Engineer: What surface does the binder cover on this ArsR family transcriptional regulator from Actinomycetota?

Analyst: A mostly helical patch, where exposed aromatic side chains lie among charged ones. All structures and effects here are computed predictions, not measurements.

Engineer: The target sequence is MALHLTAPRRRILEVLRDCGPRTDAEIAECWMDGDGSADQWDGRLPGLVSRSTWKLEFLGWIDADGDRWKLTSIGSAALAAKA

The starting 94-residue minibinder is NKFLDEFKKLVKKLKKLAKKADYKGLDKIIAVLEKEAALKDPTEAEKLQAMRYLGRGLKAVKKAGASPEIMKDAEELFDAIWKFGDKNFPDNSQ

Folding the sequences together gives this model.
């Protein structure tokens, strides 16, 4: 369902596309490293990531790989369609 | 607790769907969901874990039974779970 690709969900998919499988905490770290506005999140980003990853898994756009998430073909297609 | 009241209703719907599909493979997932439903004051992390298992249960039922009637009920439950989770865990605010 491509209509659910919000900015935070897109950013998470981009991290997984570019970095490979990651935990919620690692996704937040990759996001903060690549985002020059890390200070504005002030500890909220790990919580935001967790709220988004259950949704992304529910949509079938990511799968669990142990404690890491990995991008699925459906999620990759959703990301490409909105680029 | 308002979250748990609605969560329990969704678990009941998932159990009804699995029974309708004659799917027996949810015992472990349902045990986790029932444990989550019994929490007194769940943290956000515990609530999100409950949401993950609810979604995984629905996915399992959909993979096991694909009659048009089952799939229609599964889509309705998917929408209910999505709305419930999006209301309780907004991730696009600011």
């Amino acid at each position: 369902m491509a209509l659910h690709l919000t900015a935070p969900r897109r950013r998470i998919l981009e991290v997984l596309r570019d970095c490979g499988p990651r935990t919620d905490a690692e996704i937040a770290e990759c996001w903060m490293d690549g985002d020059g506005s890390a200070d504005q999140w002030d500890g909220r980003l790990p919580g935001l990531v967790s709220r988004s990853t259950w949704k992304l898994e529910f949509l079938g756009w990511i799968d669990a790989d142990g404690d890491r998430w990995k991008l699925t073909s459906i999620g990759s297609a959703a990301l490409a369609a909105k680029a | 607790n308002k979250f748990l009241d609605e969560f329990k209703k969704l678990v009941k719907k998932l159990k009804k769907l699995a029974k309708k599909a004659d799917y027996k493979g949810l015992d472990k997932i349902i045990a986790v969901l029932e444990k989550e439903a019994a929490l007194k004051d769940p943290t956000e992390a515990e609530k999100l874990q409950a949401m993950r298992y609810l979604g995984r249960g629905l996915k399992a039922v959909k993979k096991a039974g694909a009659s048009p009637e089952i799939m229609k009920d599964a889509e309705e439950l998917f929408d209910a779970i999505w709305k419930f989770g999006d209301k309780n865990f907004p991730d696009n605010s600011q």

It is our template until a variant beats it. First comes Arg56→Phe + Asn92→Asp. In binder helix 3, Arg56 salt-bridges target Glu57; in the tail loop, Asn92 touches target Thr6. Should these changes go into affinity maturation?

Analyst: Optional; predicted binding is about the same, so the template stays. Both contacts persist, and binder Arg52 takes over the salt bridge, perhaps compensating.

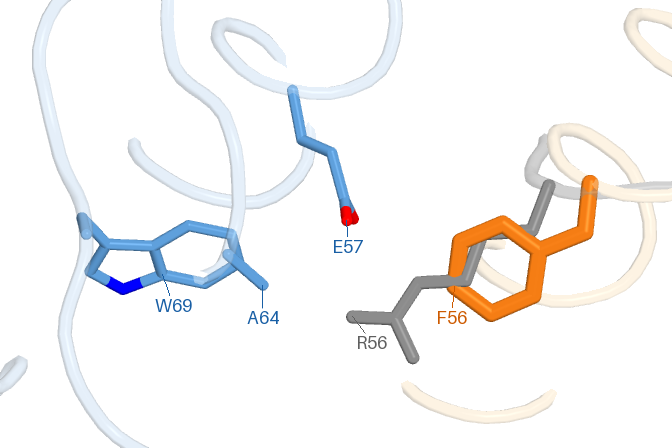
Arg56→Phe near target Glu57, with the old side chain gray, the new one orange and target residues blue. In every panel, a dashed line is a polar contact in that particular model; the text goes by what most predictions agree on, which may be fewer bonds.

Engineer: Consider Arg56→Lys + Phe89→Lys. Arg56 pairs with target Glu57; tail residue Phe89 lies against target Arg51, its backbone hydrogen-bonding to target Lys55. More or less avid?

Analyst: Less, the model suggests. The binder shifts, Lys56 only grazes target Glu57, and the hydrogen bond goes. Lys89 may suit a positive neighbor poorly.

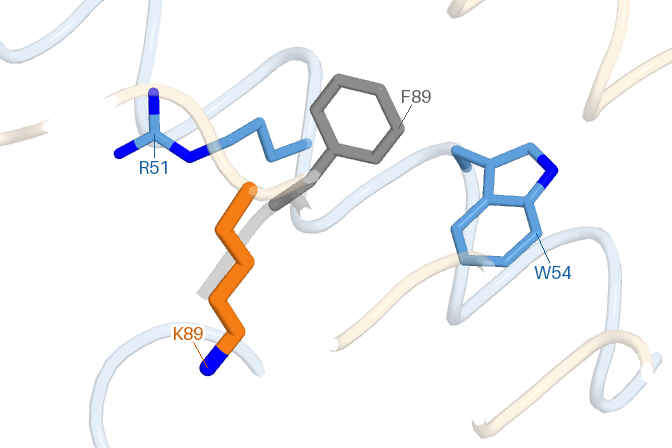
Phe89→Lys beside target Arg51 and Trp54.

Engineer: In helix 3, Leu48→Phe + Leu58→Ala replaces leucines touching target Ser50, Arg51 and Trp54, and target Phe58, respectively. Is affinity enhanced?

Analyst: No, predicted affinity is comparable. Phe48 keeps the same partners while Ala58 loses contact, so binder Leu58 may be dispensable.

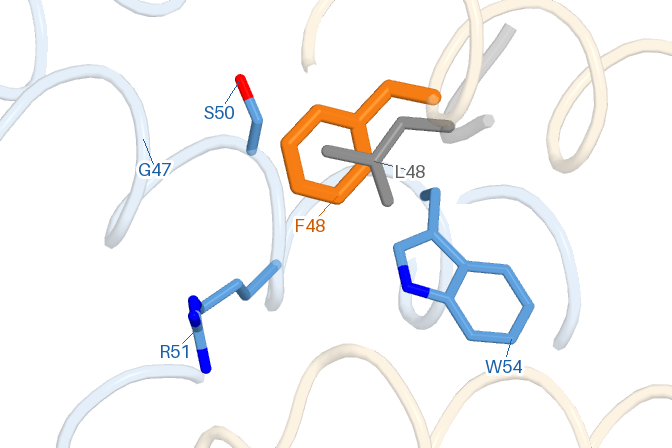
Leu48→Phe beside target Ser50, Arg51 and Trp54.

Engineer: Should Leu48→Met + Trp82→Lys + Pro90→Asp go forward? Leu48 covers target Ser50, Arg51 and Trp54. Trp82, in helix 4, touches target His4, Arg9, Lys55, Phe58 and Leu59. The tail's Pro90 backbone hydrogen-bonds to target Arg51.

Analyst: No; predicted binding weakens. Asp90 keeps that bond, but Met48 loses target Ser50 and Lys82 touches only target Phe58. Losing the broad indole ring probably matters.

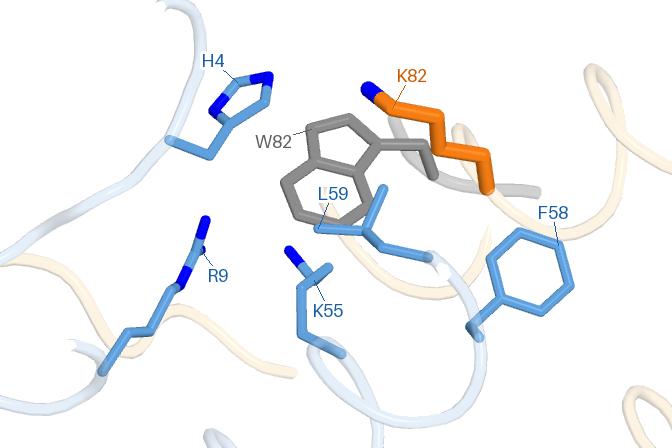
Trp82→Lys among target His4, Arg9, Lys55, Phe58 and Leu59.

Engineer: Trp82→Tyr + Gly85→Asn + Pro90→Ile alters that tryptophan and proline, plus a helix 4 glycine grazing target Trp54 and Lys55. How avid is this variant?

Analyst: Less avid, by prediction. Asn85 meets target Trp54 and Ile90 keeps the backbone bond, but Tyr82 reaches only target Phe58. A smaller ring apparently cannot span the site.

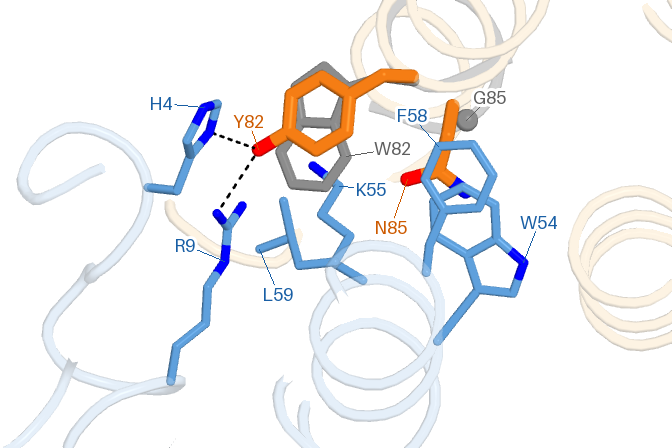
Trp82→Tyr + Gly85→Asn near target Trp54, Lys55 and Phe58.

Engineer: With Pro90→Asp + Ser93→Pro, the tail's Pro90 bonds to target Arg51 and Ser93 has no stable partner. Does affinity rise?

Analyst: Yes, in the prediction, and this becomes the template. Asp90 retains the backbone bond and Pro93 settles against target Leu48. Proline may steady the tail while aspartate complements nearby positive charge.

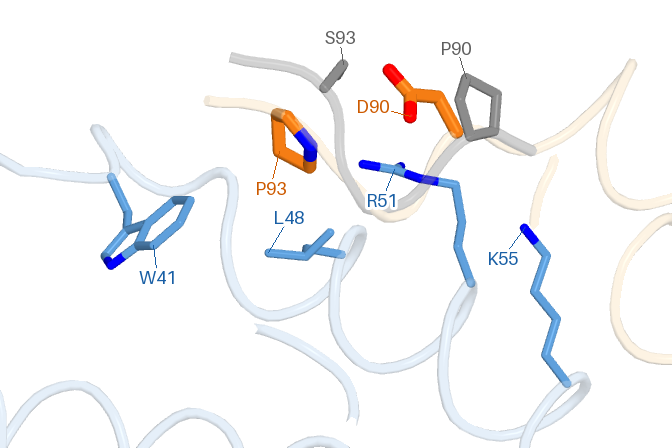
Pro90→Asp + Ser93→Pro near target Trp41, Leu48 and Arg51.

Engineer: Take Leu48→Tyr + Asp91→Gln. Binder Leu48 covers target Ser50, Arg51 and Trp54; tail Asp91 salt-bridges target Arg9 and Lys55 and touches target Arg51 and Ser52. Worth maturing?

Analyst: No; predicted binding drops sharply. Tyr48 adds a hydrogen bond to target Gly47's backbone, but Gln91 disengages. Since phenylalanine is tolerated at binder position 48, the lost charge is the likelier cause.

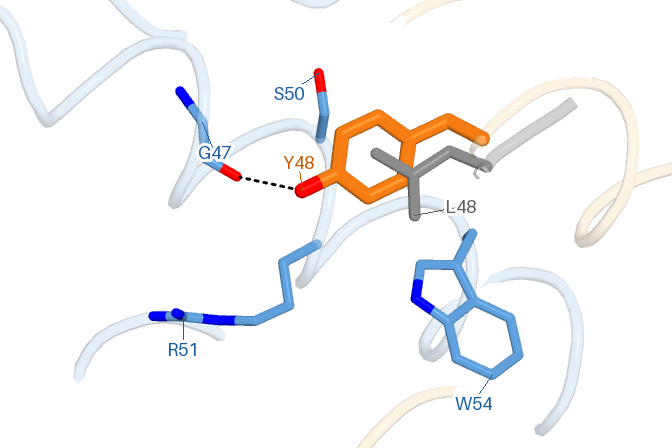
Leu48→Tyr beside target Gly47, Ser50, Arg51 and Trp54.

Engineer: In helix 4, Phe78→Met + Trp82→Ile + Gly85→Trp changes a phenylalanine touching target Phe58, the widely connected tryptophan and the glycine grazing target Trp54 and Lys55. More or less avid?

Analyst: Far less, as modelled. Met78 adds target Leu59 and Trp85 covers target Trp54, Lys55 and Phe58, but Ile82 misses target Arg9 and Lys55. Bulk elsewhere apparently cannot replace Trp82.

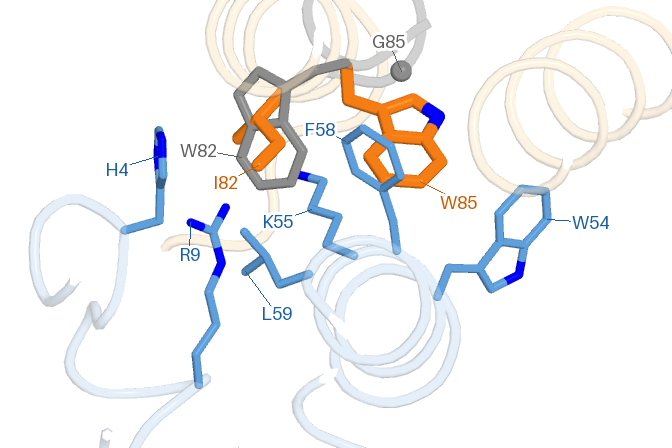
Trp82→Ile + Gly85→Trp near target Arg9, Trp54, Lys55 and Phe58.

Engineer: Does Glu36→Leu + Lys47→Glu + Phe89→Trp enhance affinity? The first two, in helices 2 and 3, have no stable target contact; Phe89 touches target Arg51 and Lys55.

Analyst: Yes, predicted affinity improves, and all three enter the template. Leu36 and Glu47 stay off the target, Trp89 rests on target Arg51, and binder Ile81 gains target Trp54. A larger ring may suit arginine, though no change is isolated.

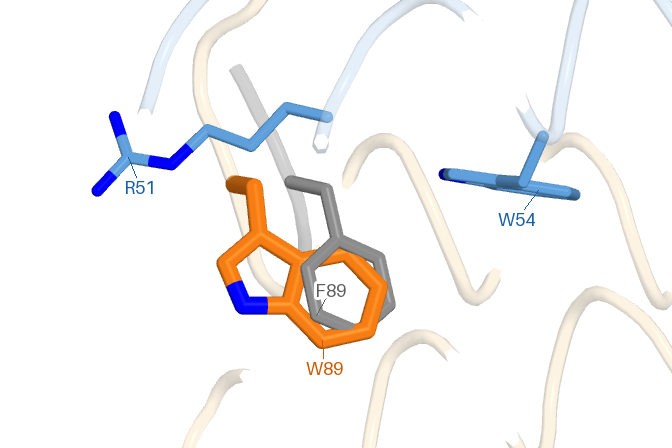
Phe89→Trp beside target Arg51 and Trp54.

Engineer: Should Arg52→Leu + Arg56→Met + Phe78→Trp advance? Arg52, in helix 3, salt-bridges target Asp24 and lies against target Trp54 and Trp69. Arg56 meets target Glu57, and Phe78 target Phe58.

Analyst: No; modelled binding suffers greatly. Leu52 touches target Glu57 and Trp69, Met56 disengages, and Trp78 hydrogen-bonds to target Phe58's backbone. Stripping both positive charges from an acidic patch may contribute.

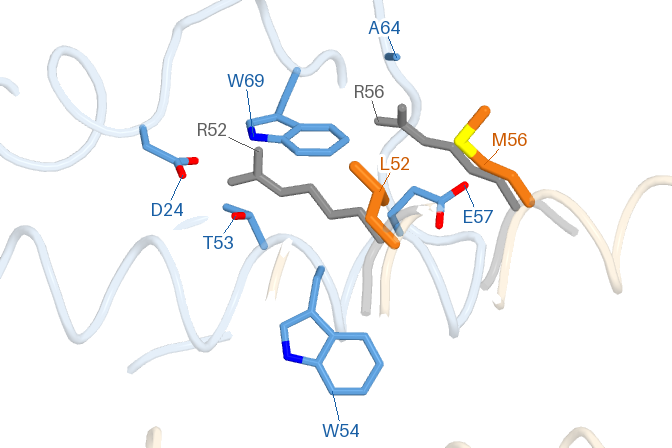
Arg52→Leu + Arg56→Met near target Asp24, Glu57 and Trp69.

Engineer: Now Leu48→Tyr + Phe78→Tyr + Asp91→Gln. Binder Leu48 touches target Ser50 and Arg51, Phe78 target Phe58, and Asp91 bridges target Arg9 and Lys55. What happens to avidity?

Analyst: It is predicted to fall steeply. Tyr48 reaches target Gly47 and Tyr78 bonds to target Phe58's backbone, but Gln91 again detaches, pointing to the missing carboxylate.

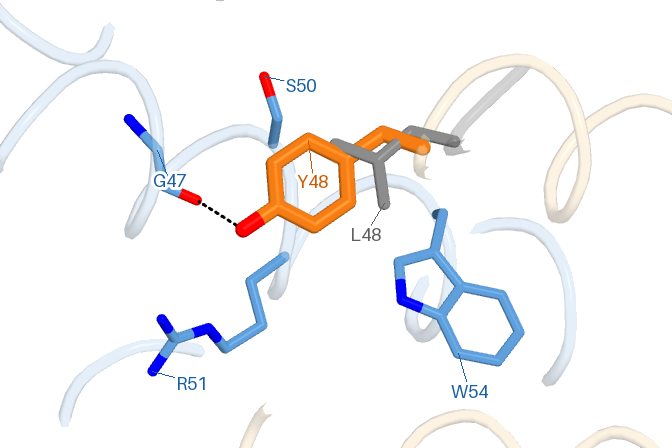
Leu48→Tyr near target Gly47, Ser50 and Arg51.

Engineer: For Arg52→Gln + Trp89→His + Asp90→Gly, Arg52 holds target Asp24, Trp54 and Trp69, Trp89 rests on target Arg51, and Asp90 skims target Leu48 and Arg51. Enhanced affinity?

Analyst: No, greatly diminished in the model. His89 and Gly90's backbone contact target Arg51, but Gln52 scarcely reaches the tryptophans and has no salt bridge, a plausible cost.

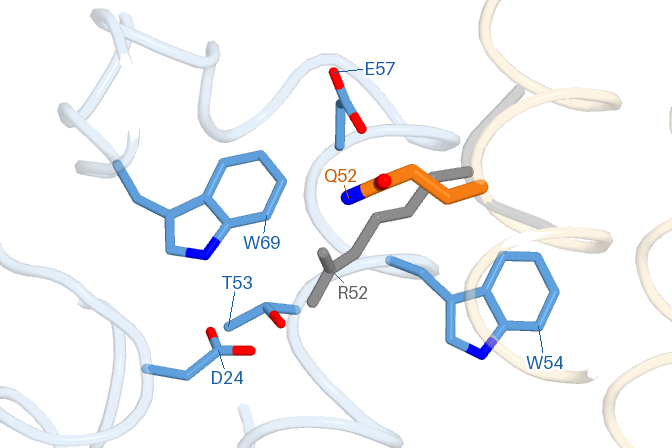
Arg52→Gln near target Asp24, Trp54 and Trp69.

Engineer: Does Glu44→Asn + Trp82→Met + Pro93→Val belong in maturation? Glu44, in helix 3, salt-bridges target Arg51; Trp82 fills its broad site; Pro93 touches target Trp41 and Leu48.

Analyst: No; expected binding is much weaker. Asn44 disengages, Met82 loses target His4 and Arg9, and Val93 keeps only target Trp41. Any of these losses could contribute.

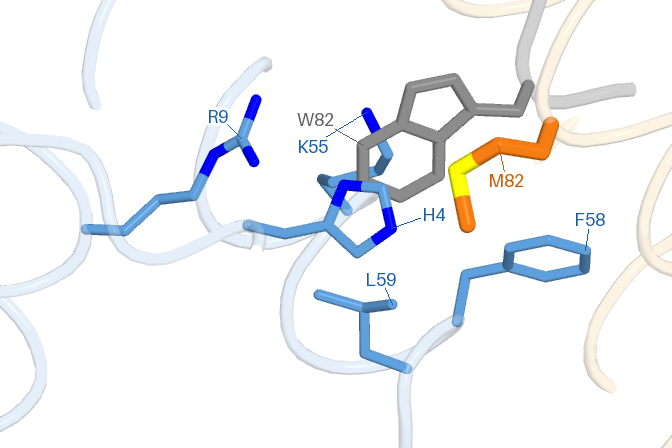
Trp82→Met among target His4, Arg9, Lys55, Phe58 and Leu59.

Engineer: Phe78→Trp + Asn92→Tyr replaces the partners of target Phe58 and Thr6. More or less avid?

Analyst: Much less, the predictions say. Trp78 adds target Leu59 and a bond to target Phe58's backbone, and Tyr92 keeps target Thr6. Binder Ile81 and Pro93 each lose a contact, but the contacts hardly explain such a drop.

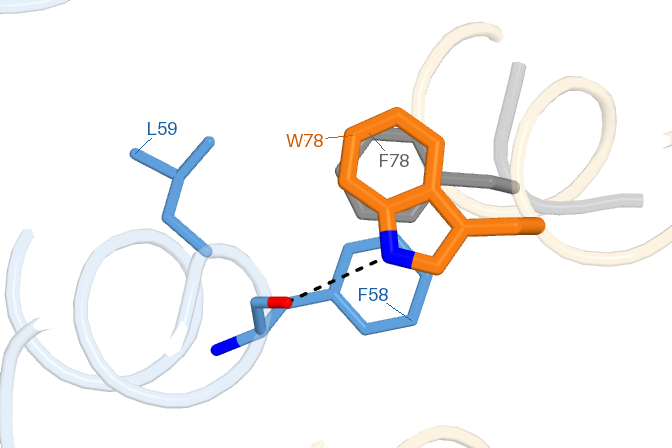
Phe78→Trp beside target Phe58 and Leu59.

Engineer: Is affinity enhanced by Tyr23→Ile + Asn92→Phe + Pro93→His? Loop residue Tyr23 lacks target contacts, Asn92 touches target Thr6, and Pro93 target Trp41 and Leu48.

Analyst: No, computed affinity is far lower. Phe92 finds target Pro8, Trp31, Leu45 and Leu48, while Ile23 and His93 have no stable partner. The new packing may not repay the proline's loss.

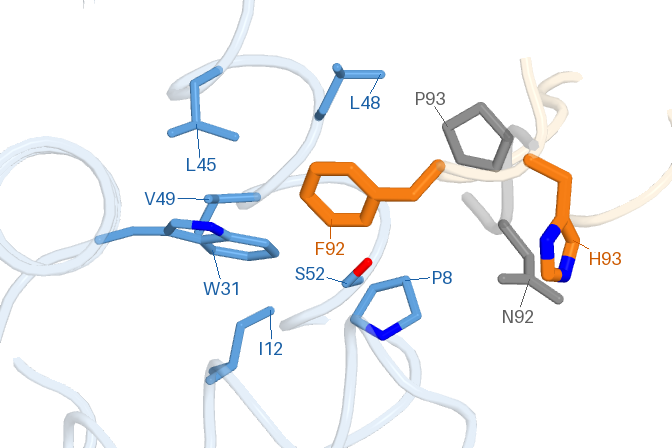
Asn92→Phe + Pro93→His near target Pro8, Trp31, Leu45 and Leu48.

Engineer: Should we take Trp89→Phe + Pro93→Ser forward? It restores the starting residues where the tail meets target Arg51, Trp41 and Leu48.

Analyst: No; predicted binding falls markedly. Phe89 keeps target Arg51 and regains its bond to target Lys55, but Ser93 comes free. Trp89, Pro93 or both evidently matter.

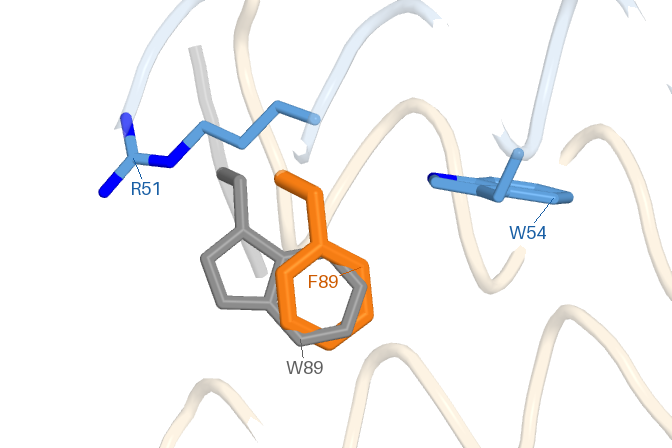
Trp89→Phe beside target Arg51 and Trp54.

Engineer: And avidity after Arg52→Lys + Phe78→Tyr? Arg52 engages target Asp24, Trp54 and Trp69, and Phe78 target Phe58.

Analyst: Much lower, by prediction. Tyr78 bonds to target Phe58's backbone, while Lys52 keeps only target Trp69. Charge alone may not replace arginine's flat guanidinium group, though the tyrosine could also be responsible.

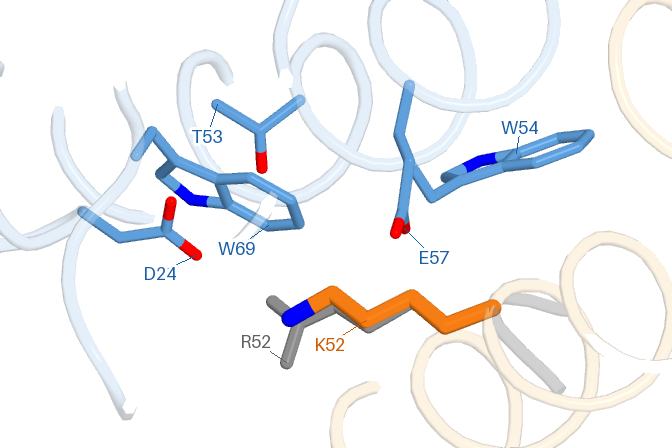
Arg52→Lys near target Asp24, Trp54 and Trp69.

Engineer: Which design is best overall?

Analyst: The template carrying Glu36→Leu + Lys47→Glu + Phe89→Trp + Pro90→Asp + Ser93→Pro. Its interface is confidently modelled and its predicted binding far exceeds the starting design's.

Its sequence is NKFLDEFKKLVKKLKKLAKKADYKGLDKIIAVLEKLAALKDPTEAEELQAMRYLGRGLKAVKKAGASPEIMKDAEELFDAIWKFGDKNWDDNPQ

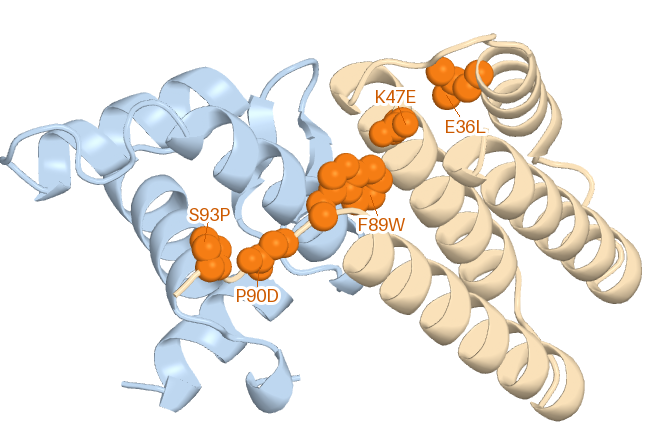
The final complex, target pale blue and binder pale orange, with changed side chains as orange spheres.

Engineer: What does this target want from a binder?

Analyst: The predictions favor a broad aromatic at binder position 82, tryptophan, spanning target His4, Arg9, Lys55, Phe58 and Leu59, with binder Phe78 alongside on target Phe58. They favor binder Arg52 against target Asp24, Trp54 and Trp69, and binder Asp91's negative charge between target Arg9 and Lys55. In the tail, they favor Trp89 on target Arg51 and Pro93 on target Trp41 and Leu48. Binder positions 48, 56 and 58 look more forgiving.

Every step combines changes, so individual credit is inferred. Still, the predictions argue against shrinking Trp82, neutralizing Asp91, replacing Arg52, Phe78 or Pro93, or placing aromatics at binder position 92, even when new contacts appear.